# Mutating a nanobody against a Knr4/Smi1-like protein

The target is a Knr4/Smi1-like domain-containing protein from Bacillales.

Target sequence: MMWVLAKPLENMKLLKEFEEKNSIQFPKSYIEVVANYNYGRPRPNTFDTDQTKERIAKALLSFNKNHLENIWHTYDAVLKQLPADAYPFMIDQFGNYVCFYYDPLLDSPSIILFDLESQKVEKVADTFEQFLTVFYEL

Starting nanobody binder, numbered sequentially: QVQLQESGGGLVQAGGSLRLSCVASGRISSIRVMVWFRQAPGKERKFVAAILNRATRYAESVKGRFTISRDNAKNTVHLQMNSLKPEDTAVYYCHSRVLGSDESYWGKGTQVTVSS

The predicted pose of the binder on its target:
Amino acid sequence: MMWVLAKPLENMKLLKEFEEKNSIQFPKSYIEVVANYNYGRPRPNTFDTDQTKERIAKALLSFNKNHLENIWHTYDAVLKQLPADAYPFMIDQFGNYVCFYYDPLLDSPSIILFDLESQKVEKVADTFEQFLTVFYEL
Amino acid sequence: QVQLQESGGGLVQAGGSLRLSCVASGRISSIRVMVWFRQAPGKERKFVAAILNRATRYAESVKGRFTISRDNAKNTVHLQMNSLKPEDTAVYYCHSRVLGSDESYWGKGTQVTVSS
């Protein structure tokens, strides 16, 4: 897979700022992707969840606060609807969010999709590294 | 270094309640997960409850009776223990973990004794 249409990250401090504000640690592999491909769009962009086939990803949420689909505004907007300790990092083509899902018994977050219309949580992957492998061509 | 201090243990009749507290001090900015364990005499230390920022997990034996909560302003974690049973008798330990790290810290424990 590749990332297209990325917009340069303003400052690496923005990732640390989000981690510190929310008392989380992002996976190292996600930090590396954002460092190189902030606001990037995955290609191919189709993926399945445990409940739904052919979900269509749009873009990583940007860490730059001036971008339309940024992680700061997005998290503030959806915080009260999300499961406890879920953090959005990608938006799909229909305004749903792919999130890191942290569990106090595990060292690394899993990957879920939060469907904004249905309010349902759907499992996508066990790790961010696995998530990078789920995309396919139609 | 992080120091953890438990309090709130004691002797209580079966069916009663206790509230344990764990206060963290020192270099606490690295703490991510707070956990309660317990150890009965002659037995291994067992998981009781854990809390991240808001997400909680419980051992099956305490679900519905115990509630873990966190007060970040006071760097304190609580364990509210209701409907106590003699089998809840143990030393209760506060434990802290840093996510994605082998760093962890233990308190010295507080005794809980539940009498019939």

No measurements stand behind the structures or binding outcomes here; all are computed predictions.

## Asparagine in place of Arg57, aspartate in place of Arg97, asparagine in place of Gly100

The binder's Arg57 (CDR2) forms a salt bridge with target Asp103 and rests against Pro104 and Leu105. In CDR3, Arg97 pairs with target Asp107, while Gly100 grazes Gln25 and Asp107. Are these mutations tolerated without loss of predicted affinity?

Result: No, predicted affinity falls sharply. No reliable pose emerges, perhaps because both salt bridges lose their positive partner. The starting sequence remains the working design.

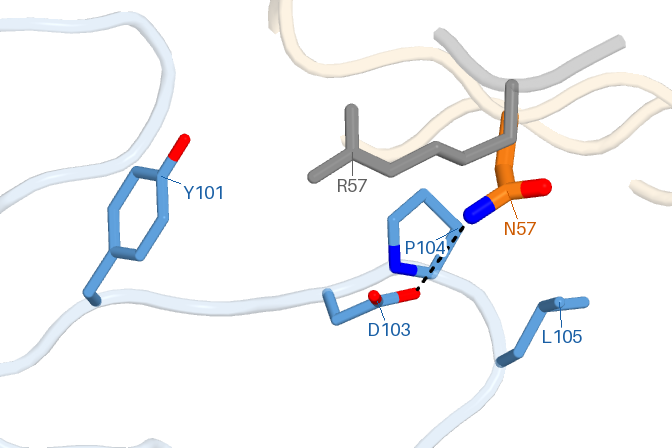
Asparagine in place of Arg57 near target Asp103, Pro104 and Leu105, with the old side chain gray, the new one orange and target residues blue. These views use one predicted model apiece and draw its polar contacts as dashes; the text goes by what most predictions agree on, which may be fewer bonds.

## Isoleucine in place of Val33, tyrosine in place of Leu52, glutamine in place of Asn53

Val33 (CDR1) touches target Pro104. In CDR2, Leu52 lies against target Asp85, Tyr102 and Pro104, and Asn53 hydrogen-bonds to Asp85, Tyr87 and the Asn22 backbone. Is this candidate beneficial, detrimental or neutral?

Result: Strongly detrimental, by prediction. The complex cannot be modelled with confidence; three larger side chains may crowd a close fit.

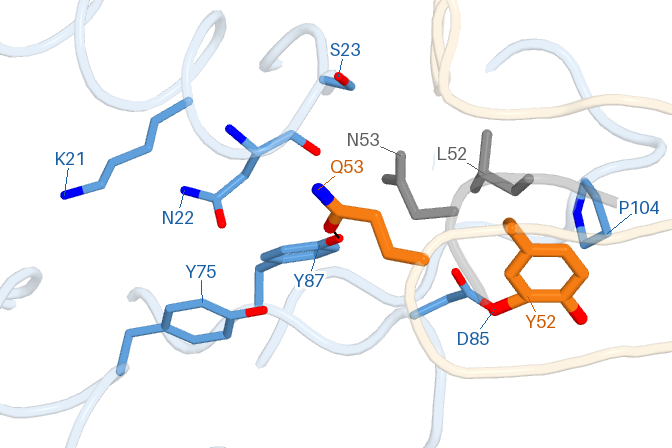
Glutamine in place of Asn53 and tyrosine in place of Leu52, near target Asn22, Asp85 and Tyr87.

## Proline in place of Asn53, glycine in place of Ala55, lysine in place of Arg97

Asn53 and Ala55 (CDR2) both make backbone hydrogen bonds to target Asp85, and Ala55 also touches Ala84. Arg97 pairs with target Asp107. Would this candidate be preferred over the working design?

Result: No, the working design is predicted to bind far better. The candidate's placement is uncertain. Proline lacks a backbone NH and a polar side chain, which could undo Asn53's bonds.

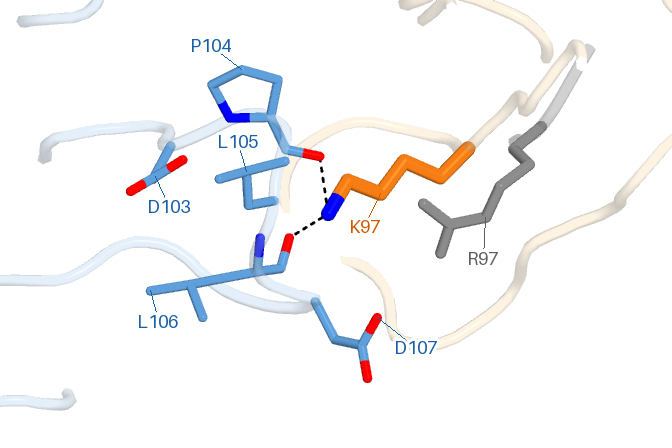
Lysine in place of Arg97, near target Asp107.

## Tyrosine in place of Arg32, asparagine in place of Leu99

Arg32 (CDR1) has no lasting target contact, and Leu99 (CDR3) only brushes target Gln25, Tyr102, Leu106 and Asp107. What binding outcome is expected?

Result: Likely much impaired, with no dependable pose. Such faint original contacts do not explain so large a drop.

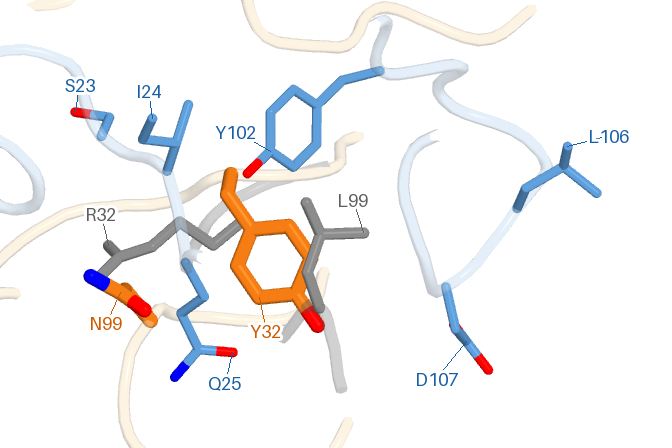
Asparagine in place of Leu99 and tyrosine in place of Arg32, overlaid on the earlier pose near target Gln25, Tyr102 and Leu106.

## Glycine in place of Arg32, leucine in place of Arg54 and Arg57

Arg32 makes no steady contact. Arg54 (CDR2) touches target Ala84 and bonds to Asp85 through its backbone, while Arg57 pairs with Asp103. Is it fair to say this candidate outperforms the working design?

Result: No, it is predicted to underperform badly. Its pose is unresolved, possibly because three positive charges are removed opposite an acidic site.

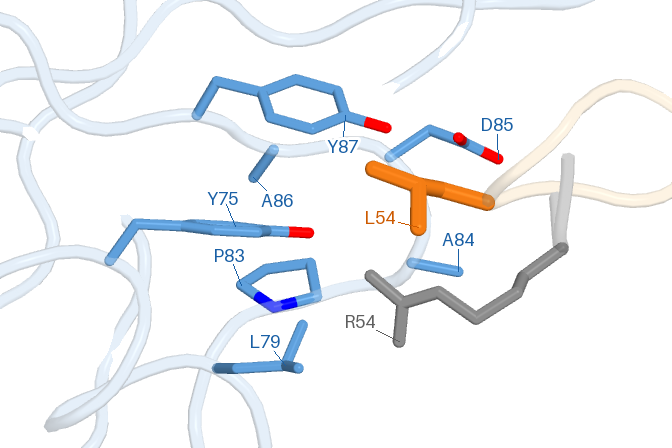
Leucine in place of Arg54, overlaid on the earlier pose near target Ala84 and Asp85.

## Tyrosine in place of Val33 and Arg97

Val33 sits against target Pro104, and Arg97 pairs with Asp107. Is this an upgrade for binding?

Result: No, it is a steep predicted downgrade, without a convincing pose. Tyrosine cannot keep the salt bridge at 97 and may be too bulky at 33.

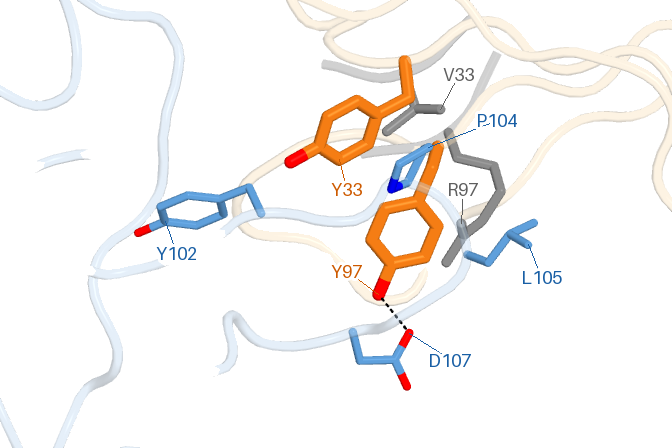
Tyrosine in place of Arg97 and Val33, near target Pro104 and Asp107.

## Lysine in place of Arg32, proline in place of Asn53, lysine in place of Arg97

Arg32 has no stable partner, Asn53 bonds to target Asn22, Asp85 and Tyr87, and Arg97 pairs with Asp107. Does predicted affinity survive these mutations?

Result: No, much of the predicted affinity is lost, and no pose is trustworthy. Pro53 and Lys97 have now failed together twice, so either could be responsible.

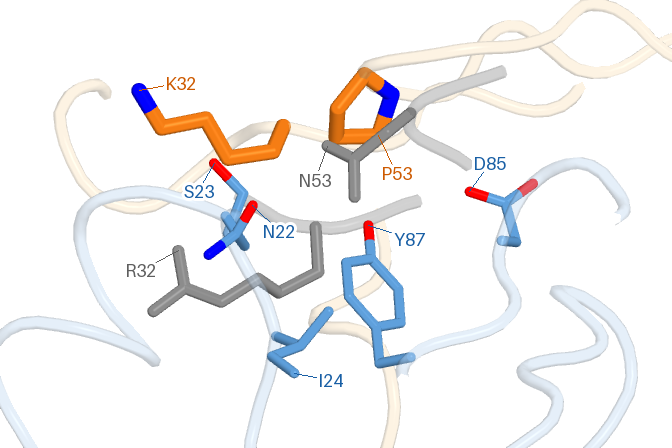
Proline in place of Asn53 and lysine in place of Arg32, near target Asn22, Asp85 and Tyr87.

## Leucine in place of Val33, isoleucine in place of Ala55, valine in place of Arg57

Val33 touches target Pro104, Ala55 touches Ala84 and Asp85, and Arg57 pairs with Asp103. Which label fits: beneficial, detrimental or neutral?

Result: Detrimental, by a wide predicted margin. No clear binding mode appears; added hydrophobic surface may not make up for the lost salt bridge.

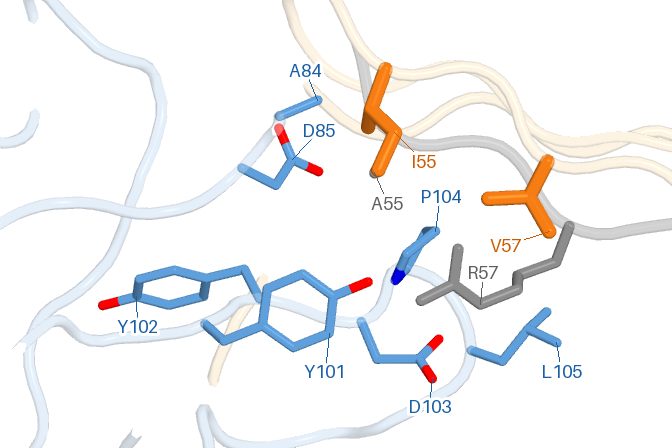
Isoleucine in place of Ala55 and valine in place of Arg57, near target Asp85, Asp103 and Pro104.

## Valine in place of Ile51, aspartate in place of Asn53

Ile51 (CDR2) only skims target Pro104, while Asn53 hydrogen-bonds to Asp85 and its other partners. Is this candidate preferable for engaging the target?

Result: No, the prediction heavily favors the working design. The pose is uncertain. Aspartate keeps asparagine's shape but cannot donate side-chain hydrogen bonds, and probably repels target Asp85.

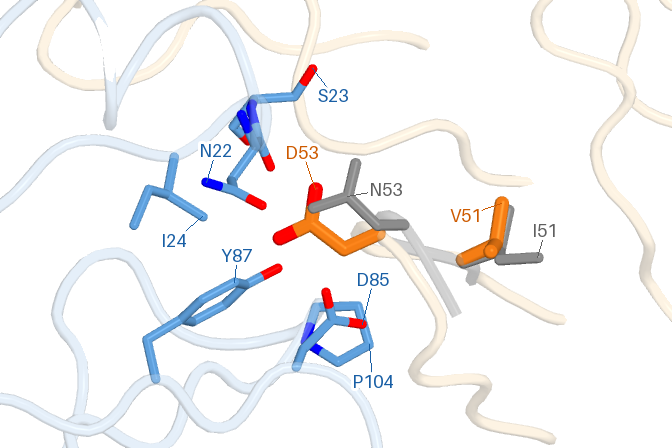
Aspartate in place of Asn53 and valine in place of Ile51, overlaid on the earlier pose near target Asp85 and Pro104.

## Glycine in place of Leu52, lysine in place of Arg57, valine in place of Leu99

Leu52 rests on target Asp85, Tyr102 and Pro104, Arg57 pairs with Asp103, and Leu99 makes only glancing contacts. How is binding expected to compare?

Result: Likely impaired. Lys57 keeps arginine's contacts, Val99 meets target Gln25, and Ala55 gains Pro104. However, Gly52 hardly reaches the target and Asn53 loses a hydrogen bond to Asp85, suggesting that leucine's bulk supports this part of CDR2.

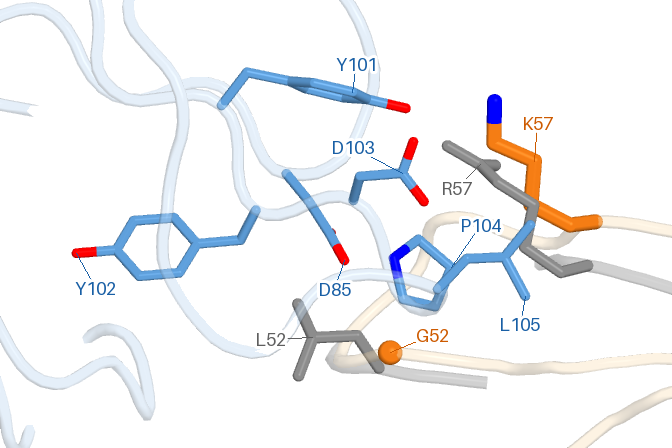
Lysine in place of Arg57 and glycine in place of Leu52, near target Asp85, Asp103 and Pro104.

## Tyrosine in place of Val33, glycine in place of Ala55, lysine in place of Arg97

Val33 contacts target Pro104, Ala55 contacts Ala84 and Asp85, and Arg97 pairs with Asp107. Can this candidate be said to outperform the working design?

Result: No, it falls far short in the prediction and has no settled pose. Crowding at 33, a looser backbone at 55 or lysine's shorter reach at 97 could each contribute.

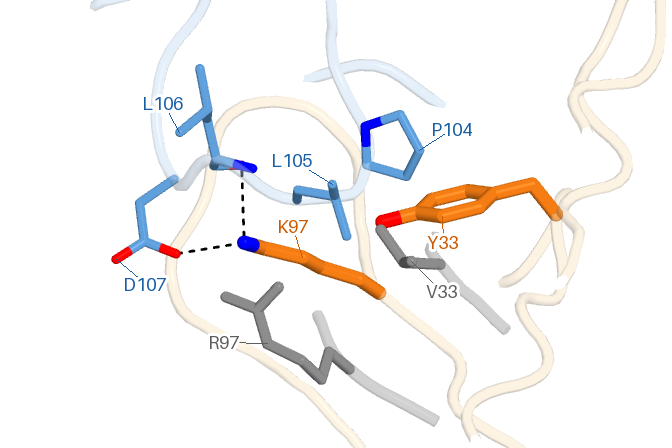
Lysine in place of Arg97 and tyrosine in place of Val33, near target Pro104 and Asp107.

## Lysine in place of Arg32 and Arg57, tyrosine in place of Leu99

Arg32 has no steady contact, Arg57 pairs with target Asp103, and Leu99 brushes Gln25, Tyr102, Leu106 and Asp107. Do these mutations amount to an upgrade?

Result: Yes, a predicted upgrade, and this becomes the working design. Tyr99 settles against target Tyr102, Leu106, Asp107 and Ser108, hydrogen-bonding to the Asp103 and Ser108 backbones. Lys57 keeps the salt bridge, Lys32 has no steady partner, and Ala55 gains target Pro104. A ring that fills space and anchors its hydroxyl plausibly explains the gain, though the mutations are not tested separately.

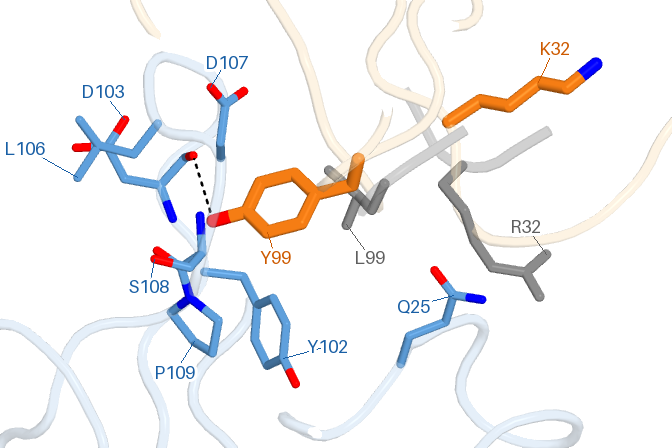
Tyrosine in place of Leu99 and lysine in place of Arg32, near target Tyr102, Leu106 and Ser108.

## Lysine in place of Leu52, leucine in place of Lys57, methionine in place of Gly100

Leu52 lies on target Asp85, Tyr102 and Pro104, Lys57 pairs with Asp103, and Gly100 grazes Asp107. Are these mutations tolerated?

Result: No, predicted affinity drops steeply and no credible pose remains. Losing the salt bridge and partly burying a charge at 52 are both plausible causes.

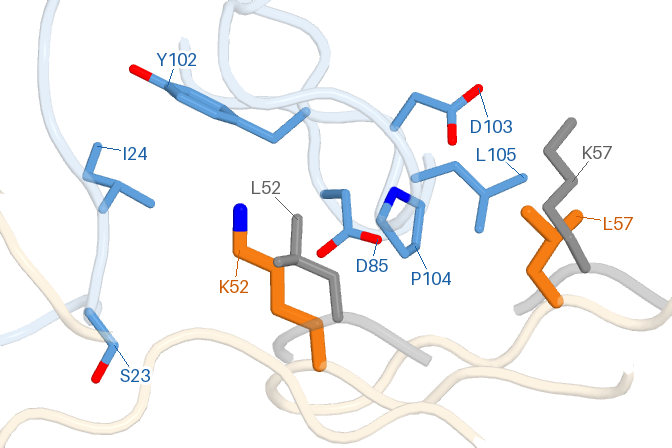
Lysine in place of Leu52 and leucine in place of Lys57, near target Asp85, Asp103 and Pro104.

## Isoleucine in place of Tyr99 and Gly100

Tyr99 nestles into the target's Tyr102 to Ser108 loop and bonds to its backbone; Gly100 just reaches Asp107. Is the change beneficial, detrimental or neutral?

Result: Highly detrimental, as modelled. Ile100 gains target Gln25, Ser108 and Pro109, plus a backbone hydrogen bond with Asp107. But Ile99 keeps only Tyr102, and Ala55 loses target Ala84. The new contacts apparently cannot replace tyrosine's.

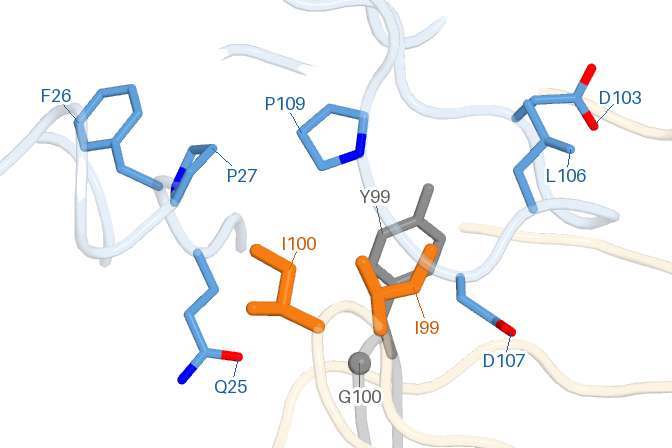
Isoleucine in place of Tyr99 and Gly100, near target Gln25, Asp107 and Pro109.

## Phenylalanine in place of Ser30, valine in place of Ile31, phenylalanine in place of Tyr99

In CDR1, Ser30 has no regular contact, and Ile31 lies along target Ser23, Ile24 and Gln25. Tyr99 bonds to the target's Asp103 and Ser108 backbones. Would this candidate be the preferred binder?

Result: No, the working design is expected to bind much better. Phe30 reaches target Glu20, and Phe99 keeps the ring contacts and adds Pro109, but loses both hydrogen bonds. Val31 only grazes target Ser23, and Ala55 loses Pro104. The missing hydroxyl and the smaller residue at 31 may both matter.

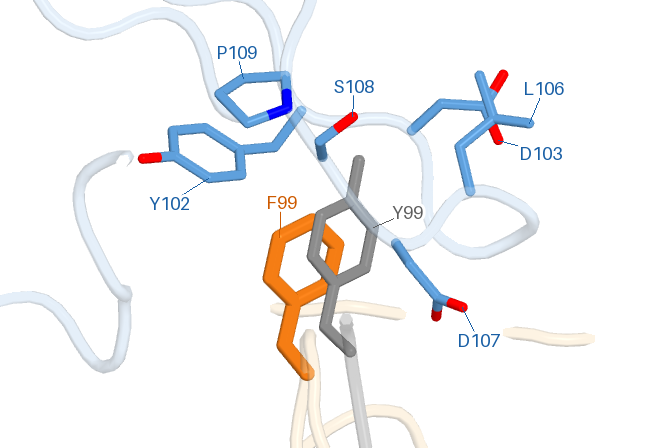
Phenylalanine in place of Tyr99, near target Asp103, Ser108 and Pro109.

## Tryptophan in place of Lys32, histidine in place of Ala55

Lys32 has no lasting contact. Ala55 touches target Ala84, Asp85 and Pro104, with a backbone bond to Asp85. What is the expected effect on binding?

Result: Likely improved, and both mutations join the working design. His55 keeps alanine's contacts, adds target Tyr101 and Asp103, and hydrogen-bonds to Tyr101 and the Tyr102 backbone. Binder Ala50 gains target Pro104, while Asn53 loses its bond to Tyr87. Histidine's polar ring seems to suit this spot, though Trp32, without steady contacts, could help indirectly.

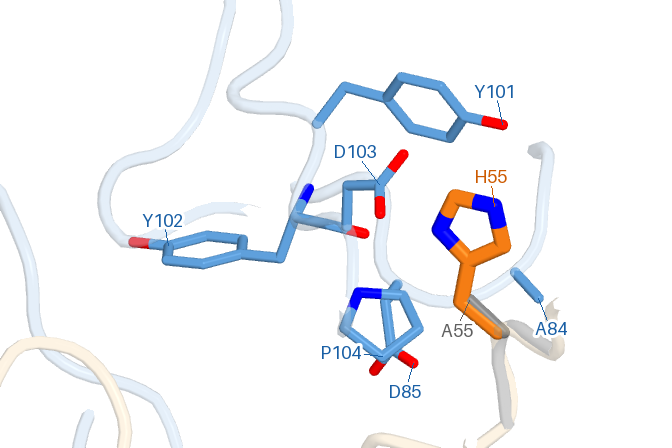
Histidine in place of Ala55, near target Asp85, Tyr101 and Tyr102.

## Proline in place of Ile31, serine in place of Arg54, phenylalanine in place of Tyr99

Ile31 rests on target Ser23, Ile24 and Gln25. Arg54 now hydrogen-bonds to target Tyr75 and Tyr87 as well as Asp85, and Tyr99 to the Ser108 backbone. Does this candidate outperform the working design?

Result: No, it is predicted to do far worse, with no reliable pose. Serine probably cannot reach the target tyrosines, phenylalanine lacks the hydroxyl, and proline may distort CDR1.

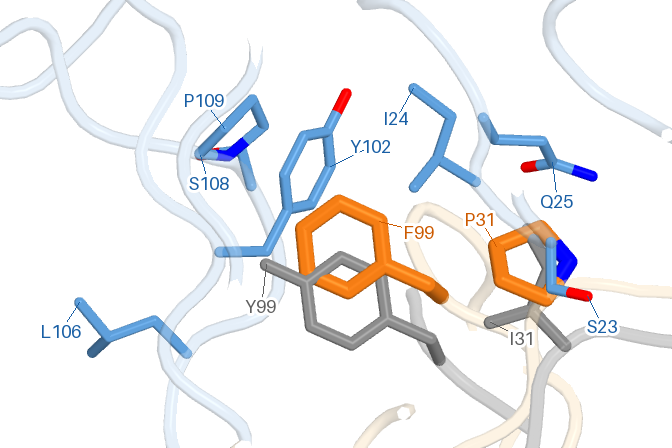
Phenylalanine in place of Tyr99 and proline in place of Ile31, near target Ser23, Gln25 and Ser108.

## The best design and what the target wants

The best design carries Trp32, His55, Lys57 and Tyr99. It has a confidently modelled interface and is predicted to bind far better than the starting nanobody.

Final sequence: QVQLQESGGGLVQAGGSLRLSCVASGRISSIWVMVWFRQAPGKERKFVAAILNRHTKYAESVKGRFTISRDNAKNTVHLQMNSLKPEDTAVYYCHSRVYGSDESYWGKGTQVTVSS

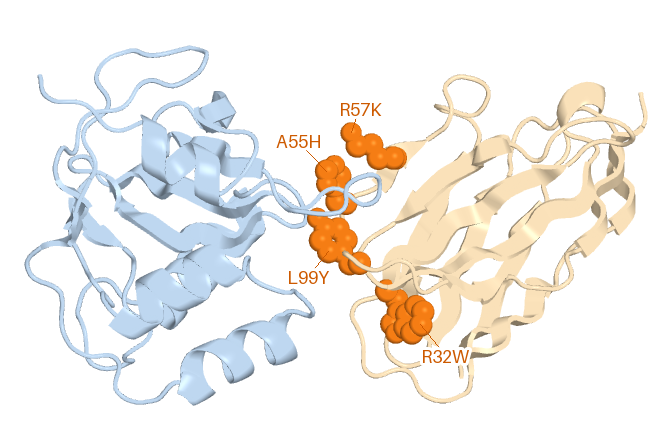
The final complex, with the target pale blue, the binder pale orange and side chains that differ from the start as orange spheres.

Every candidate combines mutations, so preferences at single positions are inferences. The predictions favor a binder that grips the target's Tyr102 to Ser108 loop, with lysine or arginine at 57 for Asp103 and arginine at 97 for Asp107. Nonpolar binder residues complete the fit: Val33, Ala50 and Leu52 against target Pro104, framework Phe47 against Leu105, and Ile31 along Ser23 to Gln25.

They also favor CDR2 hydrogen bonds around target Asp85, from Asn53, Arg54 and the residue at 55. Rings that both pack and hydrogen-bond appear best at two positions: histidine at 55 and tyrosine at 99. Position 32 accepts arginine, lysine or tryptophan without steady target contact.

The predictions argue against removing the positive charge at 57, replacing Leu52, Asn53, Arg54 or Arg97, enlarging Val33, shrinking Ile31, or giving up the hydroxyl of Tyr99.